The starting design is an antibody Fv directed at a thioredoxin family protein from Litoribacter, possibly a single domain of it.

Target: MLQELENDNLKEIITEKSKVVVQYGASWCGSCRIMKPKMKRLAKDYDSVTFLYVDAEKLPESRKLAAVTNLPTFATFKDGLLVNQTQTNKEENLKALIDEIANN

Starting design: VH: EVQLVESGGGLVQPGGSLRLSCSASGFNFDGSPLHWVRQVPGKGLVWISFTVEKLGLTAYADSVRGRFIISRDNAKNTLYLEMNNLRGEDTAVYYCARQDEDGIDWGQGTLVTVSS VL: DIQLTQSPDSLAVSLGERATINCKSSQSFSDDDDDDDILNWYQQRPGQPPRLLIHWTSGRASGVPDRFSGSGFGTDFTLTITSLQAEDVAIYYCQQDLTYPWTFGQGTKLEIK

Here is the predicted structure of the unmutated complex.
Amino acid sequence: MLQELENDNLKEIITEKSKVVVQYGASWCGSCRIMKPKMKRLAKDYDSVTFLYVDAEKLPESRKLAAVTNLPTFATFKDGLLVNQTQTNKEENLKALIDEIANN
Amino acid sequence: EVQLVESGGGLVQPGGSLRLSCSASGFNFDGSPLHWVRQVPGKGLVWISFTVEKLGLTAYADSVRGRFIISRDNAKNTLYLEMNNLRGEDTAVYYCARQDEDGIDWGQGTLVTVSS
Amino acid sequence: DIQLTQSPDSLAVSLGERATINCKSSQSFSDDDDDDDILNWYQQRPGQPPRLLIHWTSGRASGVPDRFSGSGFGTDFTLTITSLQAEDVAIYYCQQDLTYPWTFGQGTKLEIK
């Protein structure tokens, strides 16, 4: 299930959950709108991974946990640490990013 | 009502400088991507630059990189375009535009003419 | 950069008839047909700024009459104007906002026949 953060508390969540993938986005971002359903679909295939959506403008402390220099940015966290990140509009590339933390 | 009003255009000689202003009202100025787009009279639209304040992002078209500087003054709700080392090909109507989830709003434009 | 090519360059249509304007992108924007919501359409009347008609392929902007509609997928997008009226005389532009720089089609001039 893809959960959208309401509070600027991603640091707490990545400390509590062992495997996390985040989509950083904004409401004006067209490509973010395209990629959000893909995150929702993928979340059903990865029971061990927590899927989150973060509005990068509204939640600055959560944004700072990755290098968000464009939108959308996808970031993976394992055991409280940033593992990798990518910017893509292709589900294939997003799936590859998630597999890195899900299979290890 | 969203309003964007450009000003500061005029006649300038090649190699000169000019600063355009875009006065904004009717929206949260800090929370919107803001753009400059130009149009040579009788021609199409060409993107110049944008800024996203909360993300600290700016970018420029290759044709203006190093000569034009986008900036903003949040206290005055004003977007700026500082144009340096102007060339004949910079002659155009310059629009500011505001991007939002519901669409894109445009100002009326201001004409810059670069001529000897 | 993503290139956008409009067709036709100009057209003349009788009052009350249908006008169709096409926009083709140099590359597909997504992996899936239902993910192609990134193309905008603008109307520009002489001496006026661009006016947004369609946001994200098919979303009609505020205050835009129902006779304007947009559709498309992959690389092929269409603006349709039904029941053409005299005030619809303008140049129409497509624009992508998926990536920067924003890019625009070359424009299509619509006239009354």

Numbering runs sequentially along each chain. Binder residues are marked VH or VL, and unmarked residues are the target's. All structures and outcomes here are computational predictions, not assay results.

VH covers the target's loops: VH P33, VH V52 and VH Q99 surround W28, while VH L55 nestles among W28, A56, E57, L71 and helical R63. VL meets the helix bearing G30, S31, R33 and I34. Each mutant is compared with the reference, the best design so far.

## Mutant 1

Does VH V52K/L57H weaken binding?

Result: Yes, predicted binding is far weaker. VH V52 lay against W28 and VH L57 against T69, but the mutant cannot be placed reliably. A long, charged lysine plausibly suits the tryptophan ring poorly, though either substitution could be responsible.

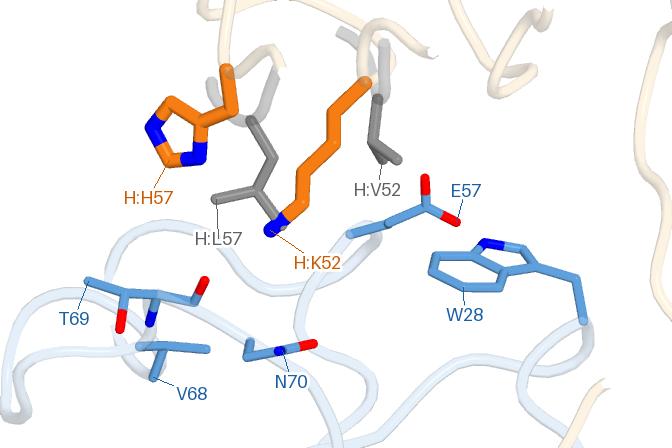
VH V52K/L57H laid onto the earlier pose near W28, E57 and T69, with old side chains gray, new ones orange and target residues blue. Throughout, dashed lines are the polar contacts of just the one model drawn; the text goes by what most predictions agree on, which may be fewer bonds.

## Mutant 2

True or false: VH P33N/V52K binds less tightly than the reference.

Result: True, by a wide predicted margin. Both nonpolar residues touched W28, and with polar replacements no dependable pose emerges. The recurring lysine is suspect, but is not tested alone.

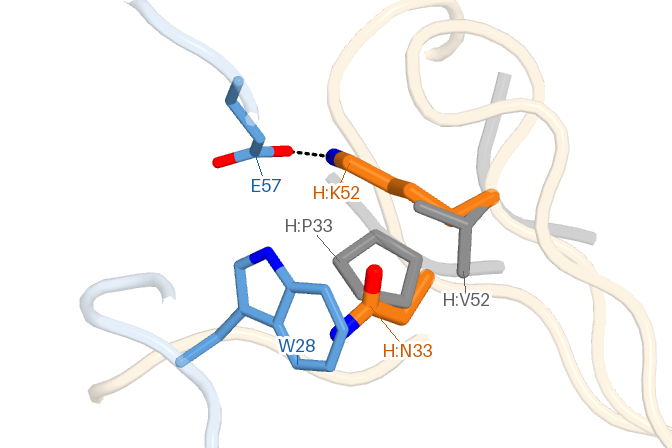
VH P33N/V52K beside W28 and E57.

## Mutant 3

How would VH E101D with VL D32E fare?

Result: Likely on par with the reference. The shorter VH D101 still touches S27 but loses its hydrogen bond, and VL E32 gives up a faint contact with K38. VL D31 switches its salt bridge from K90 to K38, and VL D37 loses its bridge to R33. These particular polar links seem dispensable.

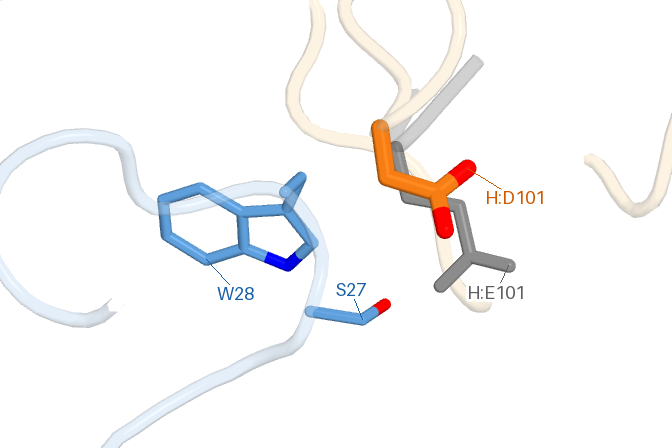
VH E101D near S27 and W28.

## Mutant 4

How is binding affected by VH L55F with VL L98H?

Result: Very negatively, the prediction says. VH L55 filled the pocket by A56 and L71, and VL L98 touched S31; now the binder has no trustworthy placement. A rigid ring may fit that pocket badly, although the histidine could also contribute.

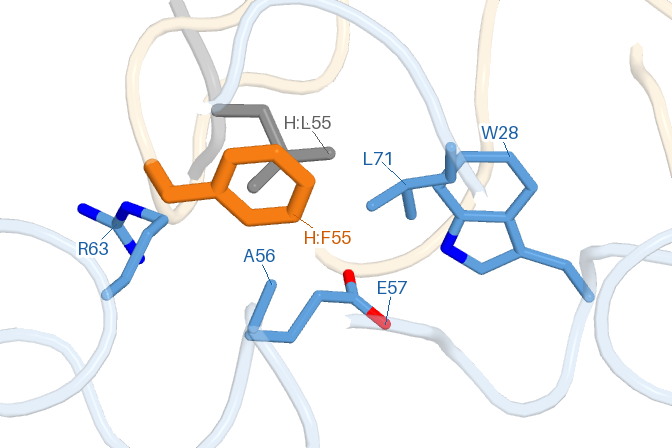
VH L55F among W28, A56, E57, R63 and L71.

## Mutant 5

Does VH L57I with VL L39V weaken binding?

Result: No, predicted binding is stronger, and this mutant becomes the reference. VH I57 rests against T69 as leucine did, and VL position 39 stays off the interface. The contacts do not explain the gain; either β-branched residue might help shape its loop.

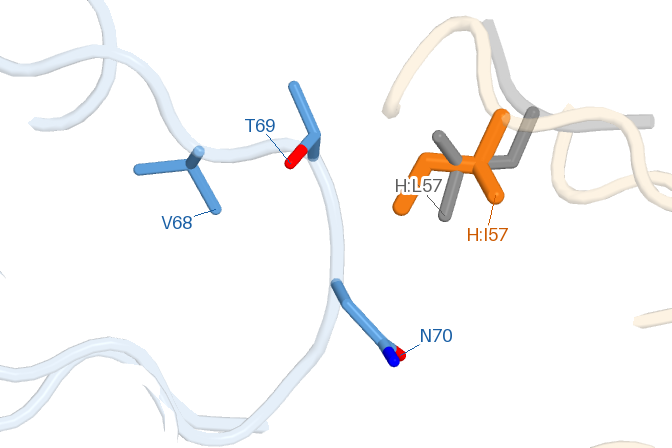
VH L57I beside V68, T69 and N70.

## Mutant 6

True or false: VH T58I with VL I38V binds less tightly than the reference.

Result: False; it is predicted to bind more tightly, and both substitutions carry forward into the new reference. VH position 58 has no lasting target contact before or after. VL V38 keeps isoleucine's contacts with G30 and I34. Being smaller, it may sit more comfortably against the helix, but the credit cannot be separated.

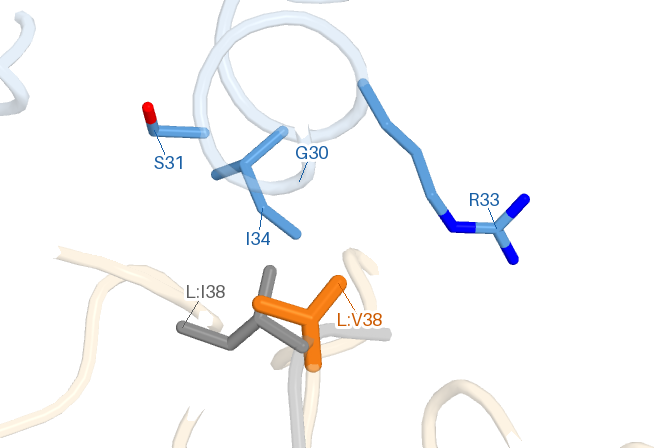
VL I38V against G30, S31, R33 and I34.

## Mutant 7

How would VL D35S/D36E fare?

Result: Likely level with the reference, which stays. In the reference, VL D36 forms a salt bridge with R33. Glutamate preserves it and also lies against the arginine, while VL S35 newly grazes K38. Either acid appears adequate for R33.

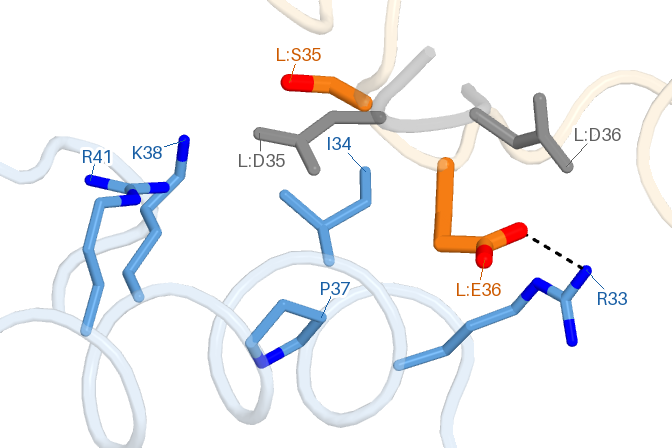
VL D35S/D36E near R33, I34 and K38.

## Mutant 8

How is binding affected by VH I57Y with VL F29Y?

Result: Negatively, as modelled. VH Y57 extends the contact from T69 to N70, but VH L55 loses touch with E57. VL Y29 only brushes I34, as phenylalanine did. The bulky VH ring may disturb its own loop, though the two tyrosines are not tested apart.

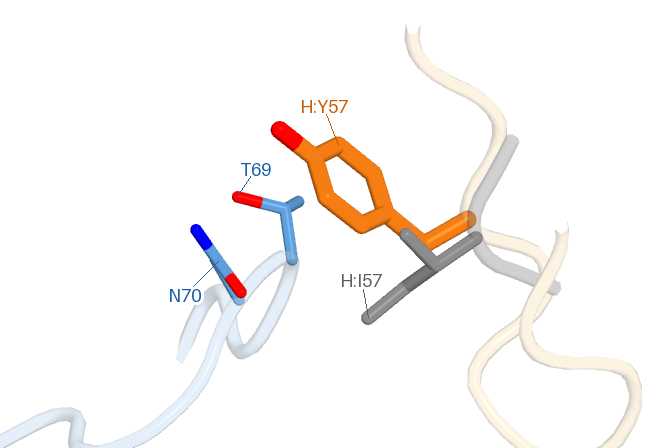
VH I57Y beside T69 and N70.

## Mutant 9

Does VH E101Q with VL F29N weaken binding?

Result: No, predicted binding is essentially unchanged, so the reference stands. VH Q101 keeps the hydrogen bond to S27, which an amide can make without a charge. VL N29 meets I34 more fully than phenylalanine did. Neither the acid nor the ring seems essential.

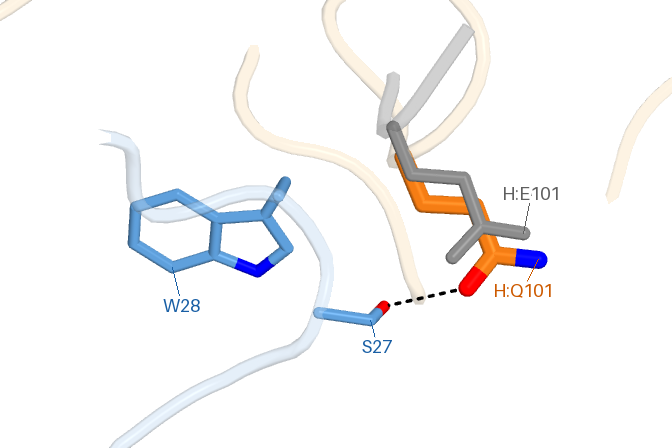
VH E101Q near S27 and W28.

## Mutant 10

True or false: VH D100R/E101Y binds less tightly than the reference.

Result: True, according to the prediction. VH position 100 still only skims W28, and VH Y101 touches S27 without the hydrogen bond. Mutant 3 tolerated losing that bond, so added bulk or the loop's more positive charge is a likelier cause.

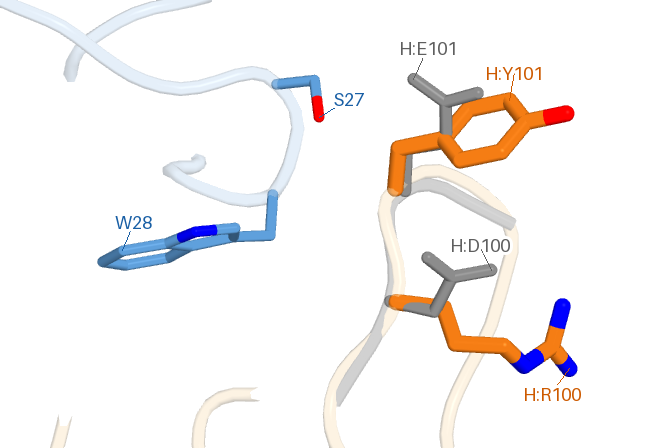
VH D100R/E101Y near S27 and W28.

## Mutant 11

How would VL F29H/V38Y fare?

Result: Likely worse than the reference. VL H29 trades a faint contact with I34 for faint ones with N89 and K90. VL Y38 retains I34 but loses G30, and VL W56 comes away from W28. Glycine lets a partner approach the helix closely, and a large ring may prevent that.

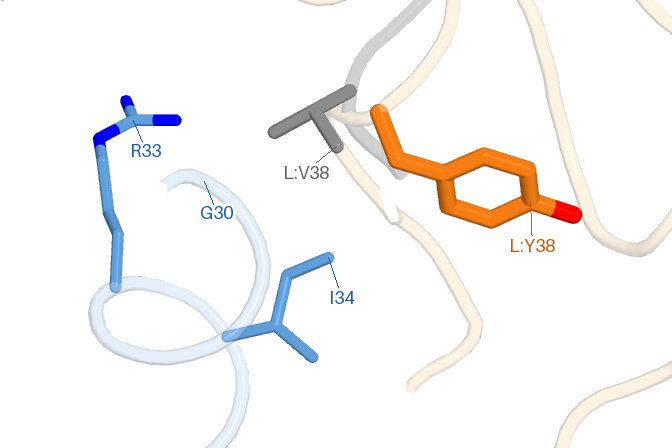
VL V38Y against G30, R33 and I34.

## Mutant 12

How is binding affected by VL F29L/V38F?

Result: Predicted binding falls sharply. VL L29 loses the light touch on I34. VL F38 keeps G30 and I34 and adds R33, yet VL W56 parts from both W28 and G30. A new salt bridge from VH E101 to R33 does not compensate. Again, a ring at VL position 38 seems to displace its neighbor.

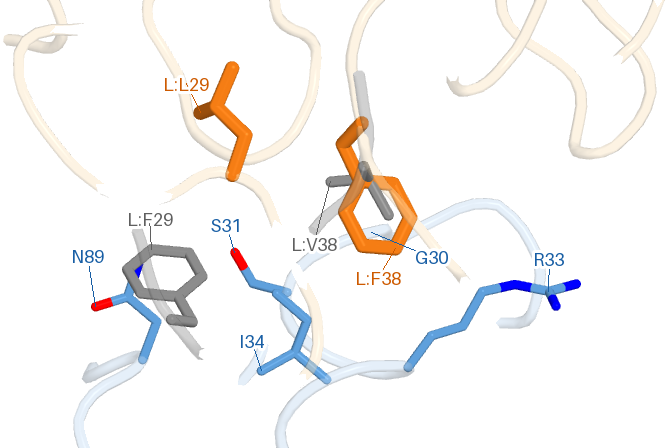
VL F29L/V38F near G30, R33, I34 and N89.

## Mutant 13

Does VH V52T/G103S weaken binding?

Result: No, computed binding is about equal, and the reference is kept. Threonine, shaped much like valine, holds the W28 contact, while VH position 103 stays clear of the target. VL W56 gains C29, and VH E101 loses its hydrogen bond to S27. Compactness may matter more at VH position 52 than strict hydrophobicity.

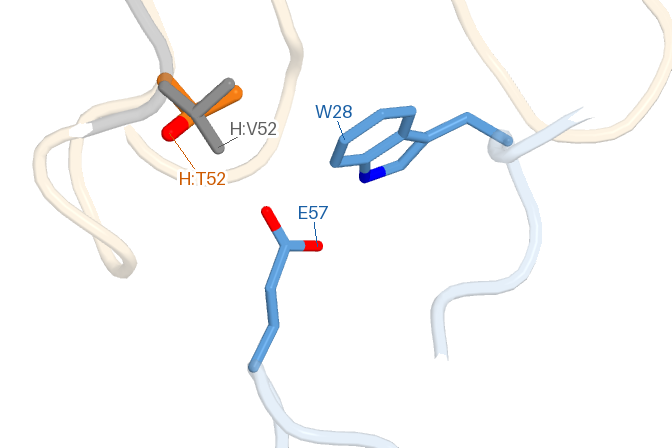
VH V52T beside W28 and E57.

## Mutant 14

True or false: VH I57M/D100S binds less tightly than the reference.

Result: False; predicted binding is roughly equal, and the reference remains. VH M57 reaches N70 as well as T69, and VH S100 grazes W28 as aspartate did. Flexible methionine may adapt where tyrosine cannot, but reaching N70 brings no evident benefit.

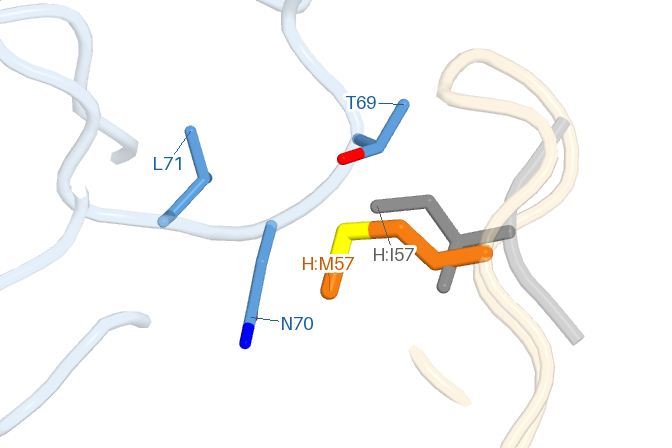
VH I57M beside T69, N70 and L71.

## Mutant 15

How would VH L55E with VL F29A fare?

Result: Likely far worse than the reference. VH E55 makes a salt bridge with R63 but abandons leucine's contacts with A56, E57 and L71. VL A29, like phenylalanine, touches the target only lightly. The probable cost is the vacated pocket, which an ion pair does not repay.

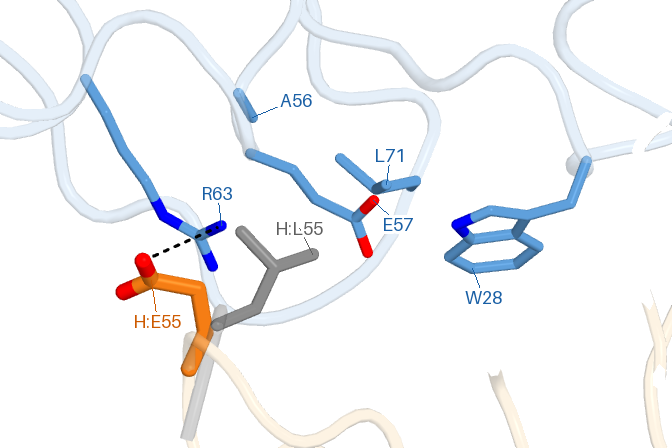
VH L55E among W28, A56, E57, R63 and L71.

## Mutant 16

How is binding affected by VH P33S/D100N?

Result: It is predicted to suffer greatly. VH S33 still meets W28 and VH N100 still skims it, but VL W56 loses that residue. Since VH position 100 tolerated serine, suspicion falls on removing proline, whose rigid ring may hold the loop in shape around W28.

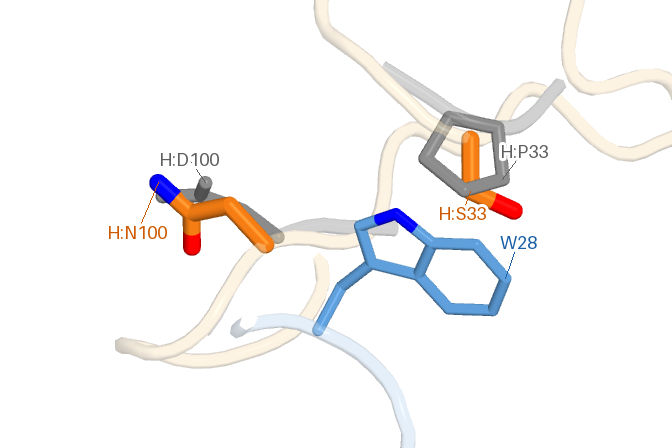
VH P33S/D100N around W28.

## Mutant 17

Does VH L55Y with VL F29N weaken binding?

Result: Yes, predicted binding is far weaker. VH Y55 keeps leucine's partners, adds W28 and hydrogen bonds to the backbone of E57, while VL N29 brushes I34 and K38. VL F29N was tolerated in mutant 9, which implicates the tyrosine. The contacts alone do not explain the loss; the ring may strain a leucine-sized pocket.

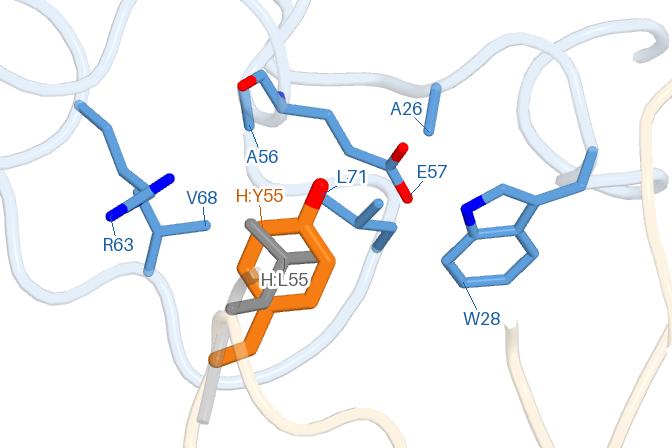
VH L55Y among W28, A56, E57, R63 and L71.

## What the target wants

The overall best is mutant 6, carrying VH L57I/T58I and VL I38V/L39V. It is predicted to bind far better than the start, with a confidently modelled interface.

Final design: VH: EVQLVESGGGLVQPGGSLRLSCSASGFNFDGSPLHWVRQVPGKGLVWISFTVEKLGIIAYADSVRGRFIISRDNAKNTLYLEMNNLRGEDTAVYYCARQDEDGIDWGQGTLVTVSS VL: DIQLTQSPDSLAVSLGERATINCKSSQSFSDDDDDDDVVNWYQQRPGQPPRLLIHWTSGRASGVPDRFSGSGFGTDFTLTITSLQAEDVAIYYCQQDLTYPWTFGQGTKLEIK

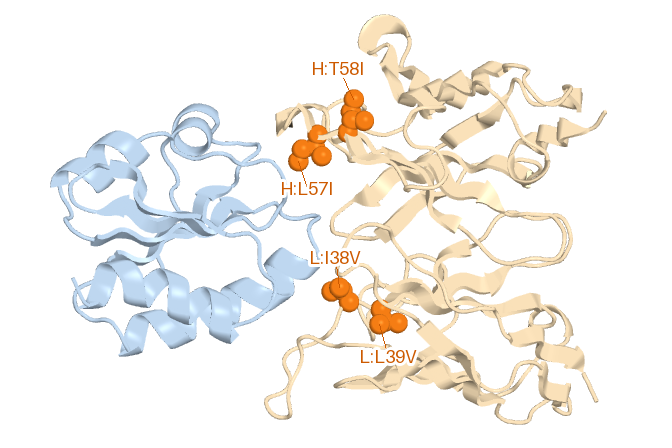
The final complex, with the target pale blue, the binder pale orange and side chains that differ from the start as orange spheres.

Substitutions came in pairs, so individual preferences are inferred. The predictions favor a close fit around W28, with proline at VH 33 and compact valine or threonine at VH 52, supported by VH Q99 and VL W56. They favor leucine at VH 55 for the pocket of A56, E57, R63 and L71, and isoleucine or methionine at VH 57 against T69. On the helix, they favor small, nonpolar valine at VL 38 against G30 and I34, with room for VL W56 alongside and VL L98 hydrogen bonding to S31 through the backbone.

The polar edges look more forgiving: either acid at VL 36 pairs with R33, and VH 101 accepts glutamate, aspartate or glutamine beside S27. The predictions argue against aromatic rings at VH 55, VH 57 and VL 38, charge at VH 52 or VH 55, replacing VH P33, and bulky residues at VH 100 and VH 101 together. Extra contacts seem worth little when they disturb the existing fit.